# Substitutions in an antibody Fv directed at a DUF1905 protein

The target was a DUF1905 domain-containing protein from the Bacteroidota/Chlorobiota group.

Target sequence: MEFDHAFLAPVLLTRGGMTPHKLPLPDSVAEALSDAPTRRMIGTINGEPFRQALHTSKTDGFQFLALSKARMKALDLEQGALVEVELSADPEPDRIDLGDELEAALATDAEARAVWDGLTPGLQRGIAYTVTSAKRAETRASRAADTVRRLREGTHERLKRRW

Starting Fv, with each chain numbered sequentially: VH: EVQLVESGGGLVQPKGSLKLSCAASGFTFSEYGMNWVRQAPGKGLEWVARILNEDNDYATYYADSVKDRFTISRDDSQSMLYLQMNNLKTEDTAMYYCVRPYNKSSRSNNLGYFKYWGQGTLVTVSA VL: DIQMTQSTSSLSASLGDRVTISCRASQDVGFFLNWYQQKPDGTVKVLIYYVFGLASGVPSRFSGSGSGTDYSLTISNLEQEDIATYFCQQTLETSPTFGGGTKLEIK

Computed backbone of the complex, before any changes:
Amino acid sequence: MEFDHAFLAPVLLTRGGMTPHKLPLPDSVAEALSDAPTRRMIGTINGEPFRQALHTSKTDGFQFLALSKARMKALDLEQGALVEVELSADPEPDRIDLGDELEAALATDAEARAVWDGLTPGLQRGIAYTVTSAKRAETRASRAADTVRRLREGTHERLKRRW
Amino acid sequence: EVQLVESGGGLVQPKGSLKLSCAASGFTFSEYGMNWVRQAPGKGLEWVARILNEDNDYATYYADSVKDRFTISRDDSQSMLYLQMNNLKTEDTAMYYCVRPYNKSSRSNNLGYFKYWGQGTLVTVSA
Amino acid sequence: DIQMTQSTSSLSASLGDRVTISCRASQDVGFFLNWYQQKPDGTVKVLIYYVFGLASGVPSRFSGSGSGTDYSLTISNLEQEDIATYFCQQTLETSPTFGGGTKLEIK
């Protein structure tokens, strides 16, 4: 896998530790990306894949990738660490990650799939999140099956809210 | 708890020699590059020397003001950092600090900011 | 070596003031710019790492800014304990040089 930009970035914690940790982009990389068709990025942080939008510090003007507490823990990072970042603009910025369980469930139910394909991207993301947010695969599989059934029946709670 | 304790300072005449020591504890000394920083009376901080870890061949770097007169060295088995100072000048009068940077030694030689500082040892070069 | 310049060697301000201390590098140092506080008793600690990062235990009234060759440290509600000398430092090169320092006093 080859990415357009590679750089060394420090892990920052600003303004009293209440904000997320940040990986700032060098000004040259941010400038090169200013003409990109999307602010969503794909790449690696110390070799670990990521996919997220760039943010801009309103106070200081630099562009950055936010680091969740989960990613900080997974990569054993703390403030002041230096990490290797590789990234490009996401070639599929609108693609929604379904997770294995929901993708499999939709593949076996054409009626639910037709309903799914007719939903807005926002509804698709919201519904997918109800499945992918579960920590255990057993729970994800159960939620995927329930999701597919409710889509086919028109009874998914998110569909009711949008009537 | 990380601790850095310098010793070996004192009064010495110009052209004399002195060897400073820094005893390190509370971290795996052999994994880190180490630095000496000095501060002349009434003056600012001046980086003096750096020595990297074994994985980086114990590479050494010196400020131009001390090059060829000072030698930084380390003993990883005793967790000790040293600064051998030869041909001393009155301009070398300063408080000398042992400093550990945040990051371990790396290929980039970018060891990050100076997080841990010793209390300093005073060197006075006077006739 | 990269030369770090703090053009103001001494600064007086009142409690509660917003104070800005400047630092200029002889070349672009990117994010590899740090700020240190030296108290009157001589103890030194890092305040700001990599231009913007707030070191552990440092009050949020301290902040850093800048890019390229021009950098600043800001104290946004000066307190008595902030009486100190402040140093910038670049760590881009293997010779991590310091600025000359700015001594902050309370009027």

All structures and binding outcomes here were computed, and none was measured.

## 1. Heavy N109R and G112E

Heavy Asn109 and Gly112, both in CDR-H3, had no steady contact with the target. Predicted binding improved after the two substitutions, and this candidate became the incumbent. Arg109 only grazed target Leu8, and Glu112 made no lasting contact. Heavy Leu111 now packed against target Leu82, while light Tyr50 left target Leu12. Any benefit was probably indirect, through the loop's conformation.

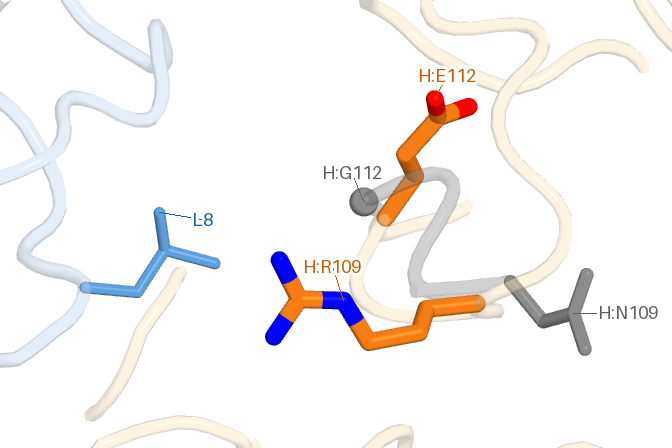
Heavy N109R and G112E near target Leu8, with old side chains gray, new ones orange and target residues blue. Here and below, any dashes link polar atoms that lie close in one sampled model; the discussion ignores those that don't recur across predictions.

## 2. Light F31I and Y49Q

Light Phe31, in CDR-L1, lay against target Pro10, Pro24, Leu25 and Pro26. Framework Tyr49 packed against target Leu12, Gln79 and Gly80 and hydrogen-bonded to Gln79 and the Leu13 backbone. The pair was predicted to disfavor complex formation strongly, and was dropped. The Fv could not be placed reliably. Losing two broad aromatic faces was a plausible cause, though their shares could not be separated.

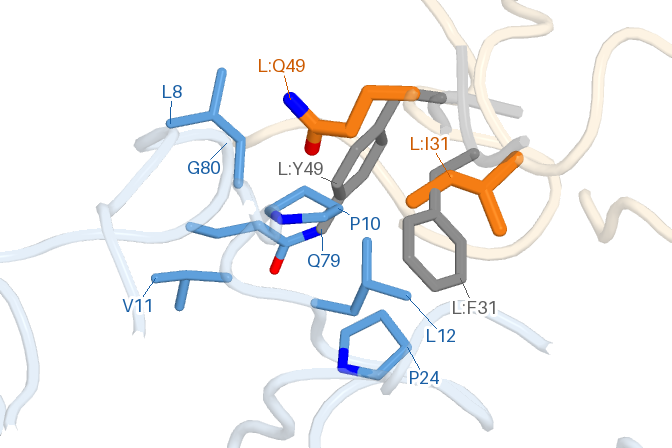
Light Y49Q and F31I with target Pro10, Leu12, Pro24, Gln79 and Gly80.

## 3. Light G53E

Light Gly53, in CDR-L2, barely reached target Leu12 and Leu13. With this substitution alone, the modelled Fv bound far more tightly, and it became the incumbent. Glu53 packed against both leucines and hydrogen-bonded to target Gln79 and the backbone of Leu13 and Thr14. It probably filled a vacant space, its carboxylate suiting the exposed amides of that loop. Nearby, light Phe52 gained target Thr14, and light Phe31 exchanged Leu25 and Pro26 for Phe62.

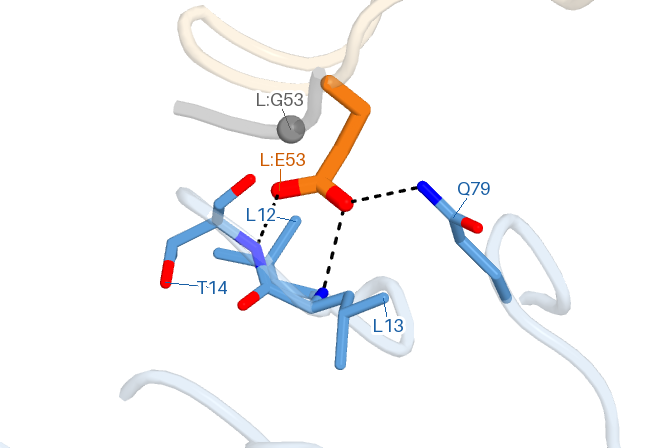
Light G53E with target Leu12, Leu13, Thr14 and Gln79.

## 4. Heavy S108V, light Y49N and F52K

Heavy Ser108, in CDR-H3, had no steady contact. Light Tyr49 hydrogen-bonded to target Gln79, and light Phe52, in CDR-L2, covered target Leu12, Thr14, Asp60 and Phe62. Modelled with the target, this candidate seemed a much weaker binder and was discarded. No dependable pose emerged. Again two aromatics had gone together, and lysine was probably a poor partner for Leu12 and Phe62, despite the nearby Asp60.

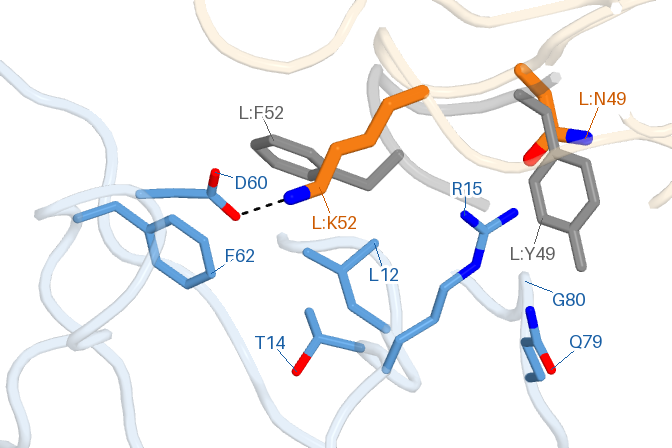
Light F52K and Y49N with target Leu12, Thr14, Asp60, Phe62 and Gln79.

## 5. Heavy E112G, light F32V and Y49F

Heavy Glu112 by now brushed target Leu82. Light Phe32, in CDR-L1, packed against target Pro10, and light Tyr49 still bonded to Gln79. Predicted binding improved, and all three substitutions were carried forward. Val32 packed against target Leu82 and Phe49 against Gln79 and Gly80, while heavy Asn110 settled onto Leu8 and Leu82. Better nonpolar packing may have been responsible, but no substitution could be credited individually. Neither Glu112 nor the Tyr49 hydroxyl appeared essential.

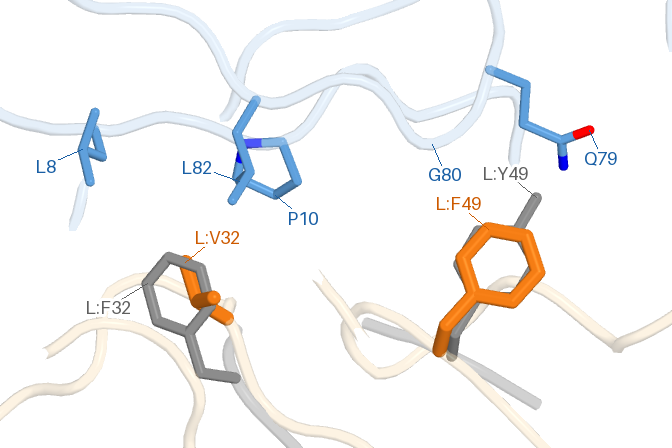
Light F32V and Y49F with target Leu8, Pro10, Gln79, Gly80 and Leu82.

## 6. Heavy Y102N, light F31H and F52S

Heavy Tyr102, in CDR-H3, packed against target Glu78 and Gly80 and hydrogen-bonded to Glu78 and the Gln79 backbone. Light Phe31 rested on target Pro10, Pro24 and Phe62, and light Phe52 on the Leu12 patch. The substitutions were expected to disfavor the complex heavily, so the incumbent stayed. The pose shifted, His31 and Ser52 lost steady contact, and Asn102 merely bonded to the target Gly80 backbone. Smaller polar groups apparently could not replace the lost packing.

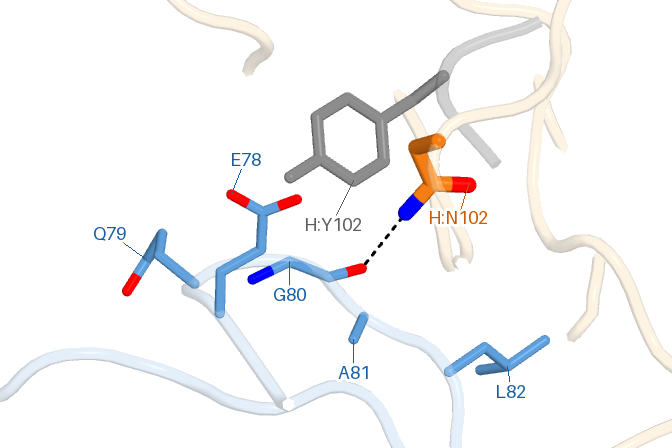
Heavy Y102N with target Glu78, Gln79, Gly80 and Leu82.

## 7. Light D28E, F31Y and Y50M

Light Asp28, in CDR-L1, hydrogen-bonded to the target backbone at Asp27 and Ser28 and to the Ser28 side chain. Phe31 occupied its proline patch, and Tyr50, in CDR-L2, packed against target Pro10 and Gly80, bonding to the latter's backbone. This candidate was predicted to bind about as tightly as the incumbent, which remained. Glu28 kept the hydrogen bonds but brought like charges together at target Asp27. Tyr31 kept its packing and added a bond to Asp27, while Met50 packed without the backbone bond. Preserved packing probably explained the tolerance.

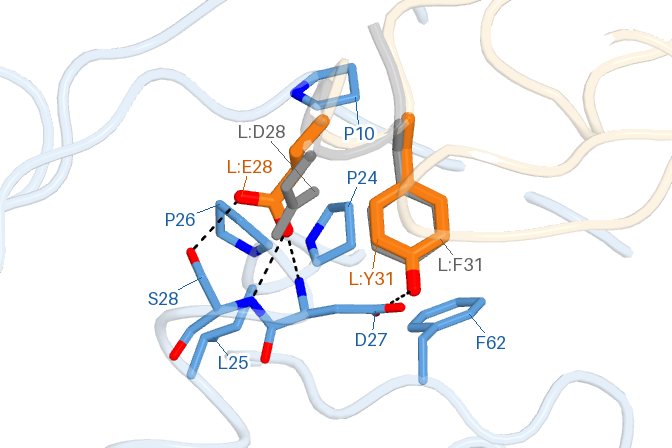
Light F31Y and D28E with target Pro10, Pro24, Asp27, Ser28 and Phe62.

## 8. Heavy N110D

Heavy Asn110, in CDR-H3, packed against target Leu8 and Leu82. In the model the candidate seemed no different as a binder, and it was not kept. Asp110 only skimmed Leu82, suggesting that the lost packing mattered little or was offset by a new bond from heavy Asn103 to the target Gly80 backbone.

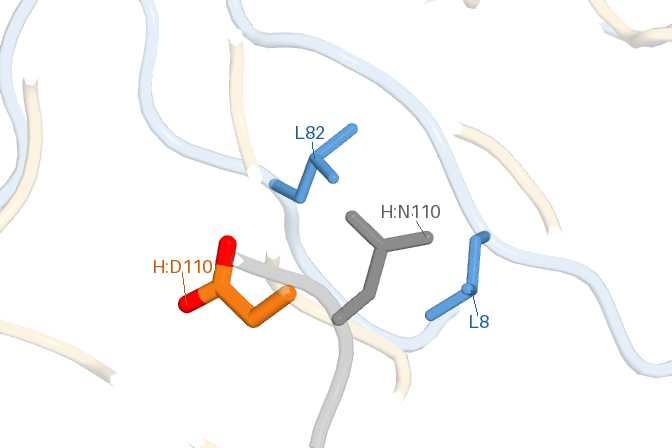
Heavy N110D with target Leu8 and Leu82.

## 9. Light G30D

Light Gly30, in CDR-L1, lightly touched target Leu8, Pro10 and Pro26. Predicted binding fell after G30D, which was rejected. Asp30 packed against Pro26, but light Asp28 lost its hydrogen bonds to target Asp27 and Ser28. Another carboxylate in this acidic neighborhood may have unsettled the loop.

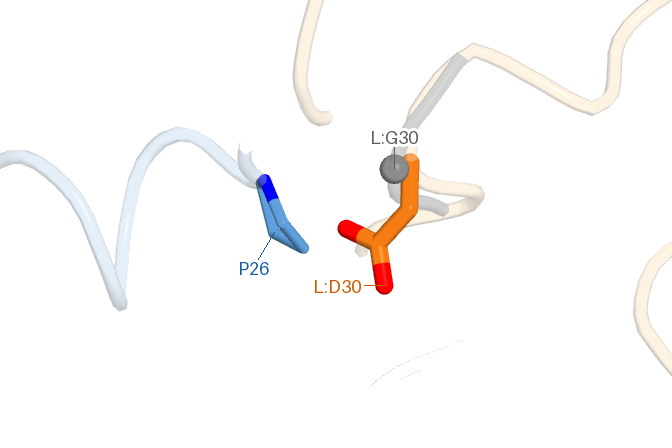
Light G30D with target Pro26.

## 10. Heavy Y102S and S108Y, light F31G

Heavy Tyr102 held target Glu78 through Gly80, heavy Ser108 grazed Leu8 and Glu84, and light Phe31 covered Pro10, Pro24 and Phe62. The combination was predicted to disfavor the complex strongly and was dropped. Ser102 lost steady contact, and Gly31 hardly reached Pro10. Tyr108 bonded to target Asn46 and packed against Val83, but this apparently could not compensate for two missing rings.

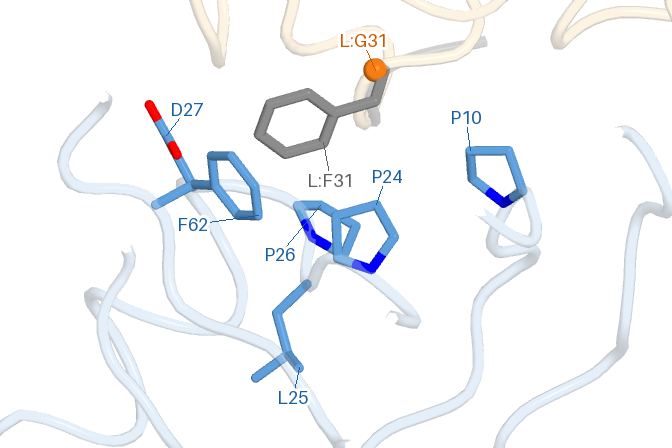
Light F31G with target Pro10, Pro24 and Phe62.

## 11. Light G30W

Light Gly30 again started with only glancing contacts to target Leu8, Pro10 and Pro26. The modelled candidate bound about as well as the incumbent and did not replace it. Trp30 packed against target Phe7, Leu8 and Pro26, while light Asp28 lost its bonds to Ser28 but kept the one to Asp27. There was evidently room for bulk, and the gains and losses may have cancelled.

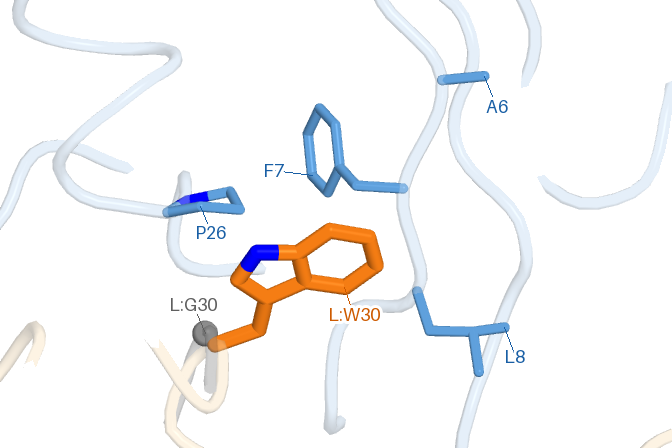
Light G30W with target Phe7, Leu8 and Pro26.

## 12. Heavy N103D, light F52Y

Heavy Asn103, in CDR-H3, brushed target Gly80, Ala81 and Leu82, and light Phe52 packed against Leu12, Thr14, Asp60 and Phe62. As modelled, the candidate seemed neither stronger nor weaker, and the incumbent stood. Tyr52 kept the same partners, suggesting that the ring was what counted. Asp103 approached the like-charged target Glu78 without an evident net cost.

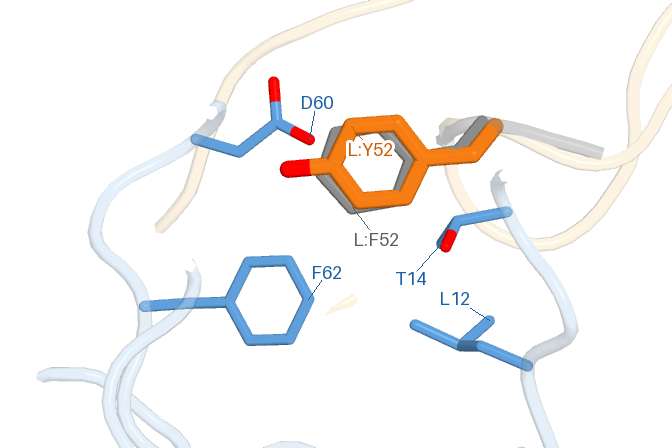
Light F52Y with target Leu12, Thr14, Asp60 and Phe62.

## 13. Heavy S108T, light F31R

Heavy Ser108 barely met target Leu8 and Glu84, whereas light Phe31 packed against Pro10, Pro24 and Phe62. Predicted binding dropped sharply, and the candidate was rejected. It had no credible pose. Because S108T was a mild change at a marginal position, suspicion fell on placing a charged arginine against a nonpolar patch, though it was not tested alone.

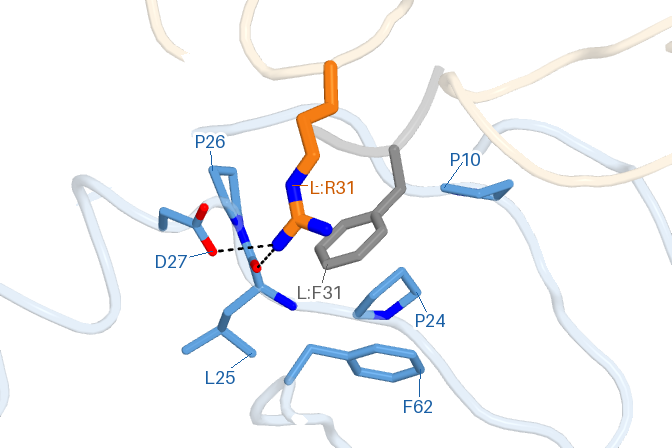
Light F31R with target Pro10, Pro24 and Phe62.

## 14. Heavy Y102F

Heavy Tyr102 combined packing against target Glu78 and Gly80 with hydrogen bonds to Glu78 and the Gln79 backbone. Removing its hydroxyl left predicted complex formation essentially unaffected, and tyrosine was retained. Phe102 kept the packing without the bonds, so the ring probably supplied most of this position's value.

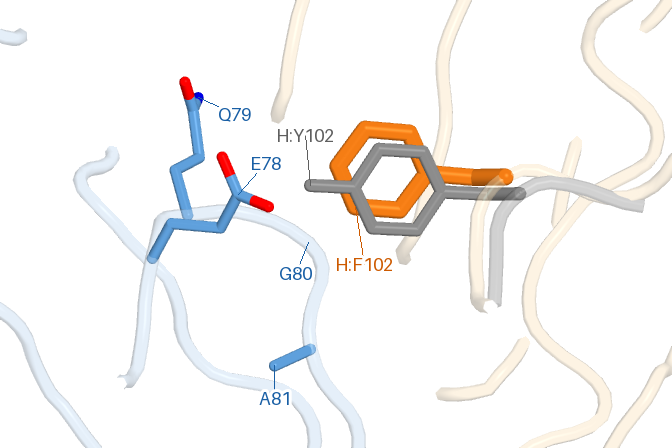
Heavy Y102F with target Glu78, Gln79 and Gly80.

## 15. Heavy R107K

Heavy Arg107, in CDR-H3, only just reached target Asn46 and Glu84. The candidate was expected to bind much as the incumbent did, and was not adopted. Lys107 made no steady contact, consistent with a peripheral position that had little to lose.

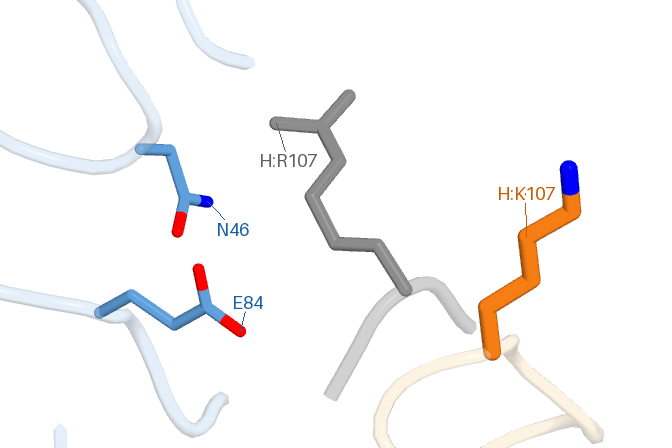
Heavy R107K with target Asn46 and Glu84.

## 16. Light D28G and G30R

Light Asp28 hydrogen-bonded to target Asp27 and Ser28, and Gly30 grazed Leu8, Pro10 and Pro26. In the modelled complex this candidate seemed a far weaker binder, so it was discarded. Gly28 lost steady contact, Arg30 packed against Pro26, and heavy Asn110 left target Leu82. The missing Asp28 bonds, also absent with G30D, were a likely cause, although Arg30 may have contributed.

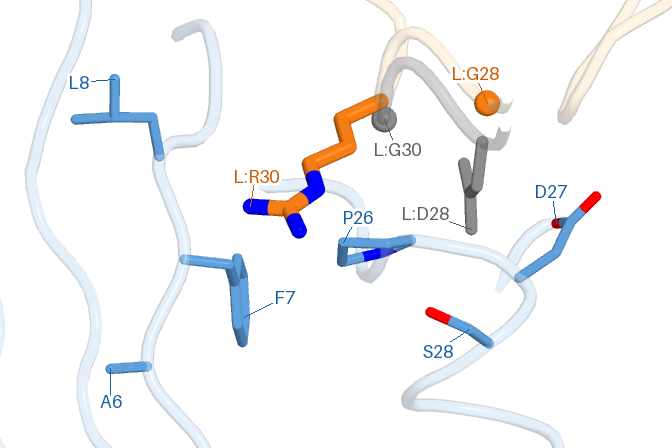
Light G30R and D28G with target Leu8, Pro26, Asp27 and Ser28.

## What the target wanted from a binder

The best design was candidate 5, carrying heavy N109R and light F32V, Y49F and G53E. Its interface was confidently modelled, and its predicted binding was far better than the starting Fv's.

Final sequence: VH: EVQLVESGGGLVQPKGSLKLSCAASGFTFSEYGMNWVRQAPGKGLEWVARILNEDNDYATYYADSVKDRFTISRDDSQSMLYLQMNNLKTEDTAMYYCVRPYNKSSRSRNLGYFKYWGQGTLVTVSA VL: DIQMTQSTSSLSASLGDRVTISCRASQDVGFVLNWYQQKPDGTVKVLIFYVFELASGVPSRFSGSGSGTDYSLTISNLEQEDIATYFCQQTLETSPTFGGGTKLEIK

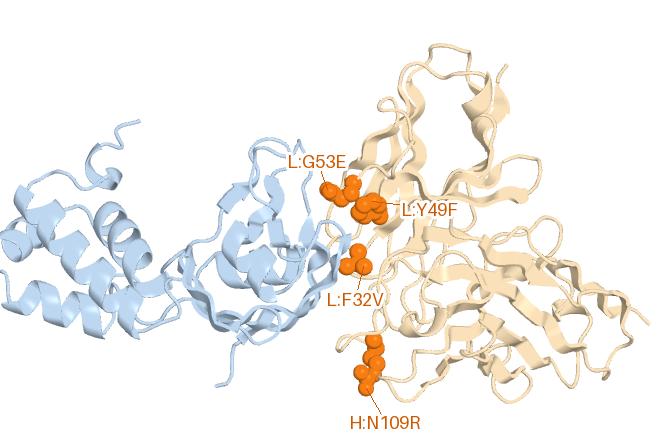
The final complex, with the target pale blue, the binder pale orange and side chains differing from the start as orange spheres.

The predictions favored aromatic rings at light 31 over target Pro10, Pro24 and Phe62, at light 52 over Leu12 and Phe62, and at light 49 and heavy 102 along Glu78 through Gly80. Phenylalanine and tyrosine both served. Light 50 needed to cover Pro10 and Gly80, which methionine also managed, while light Val32 and heavy Asn110 met Leu82.

They also favored carboxylates that could reach the target backbone. Light Glu53, against Leu13 and Thr14, gave the clearest single gain, and either aspartate or glutamate at light 28 engaged Asp27 and Ser28.

They disfavored aspartate at light 30, removing the light 28 side chain, and exchanging the four rings for small, aliphatic, polar or charged residues, although these last two kinds of change were only tested in combinations.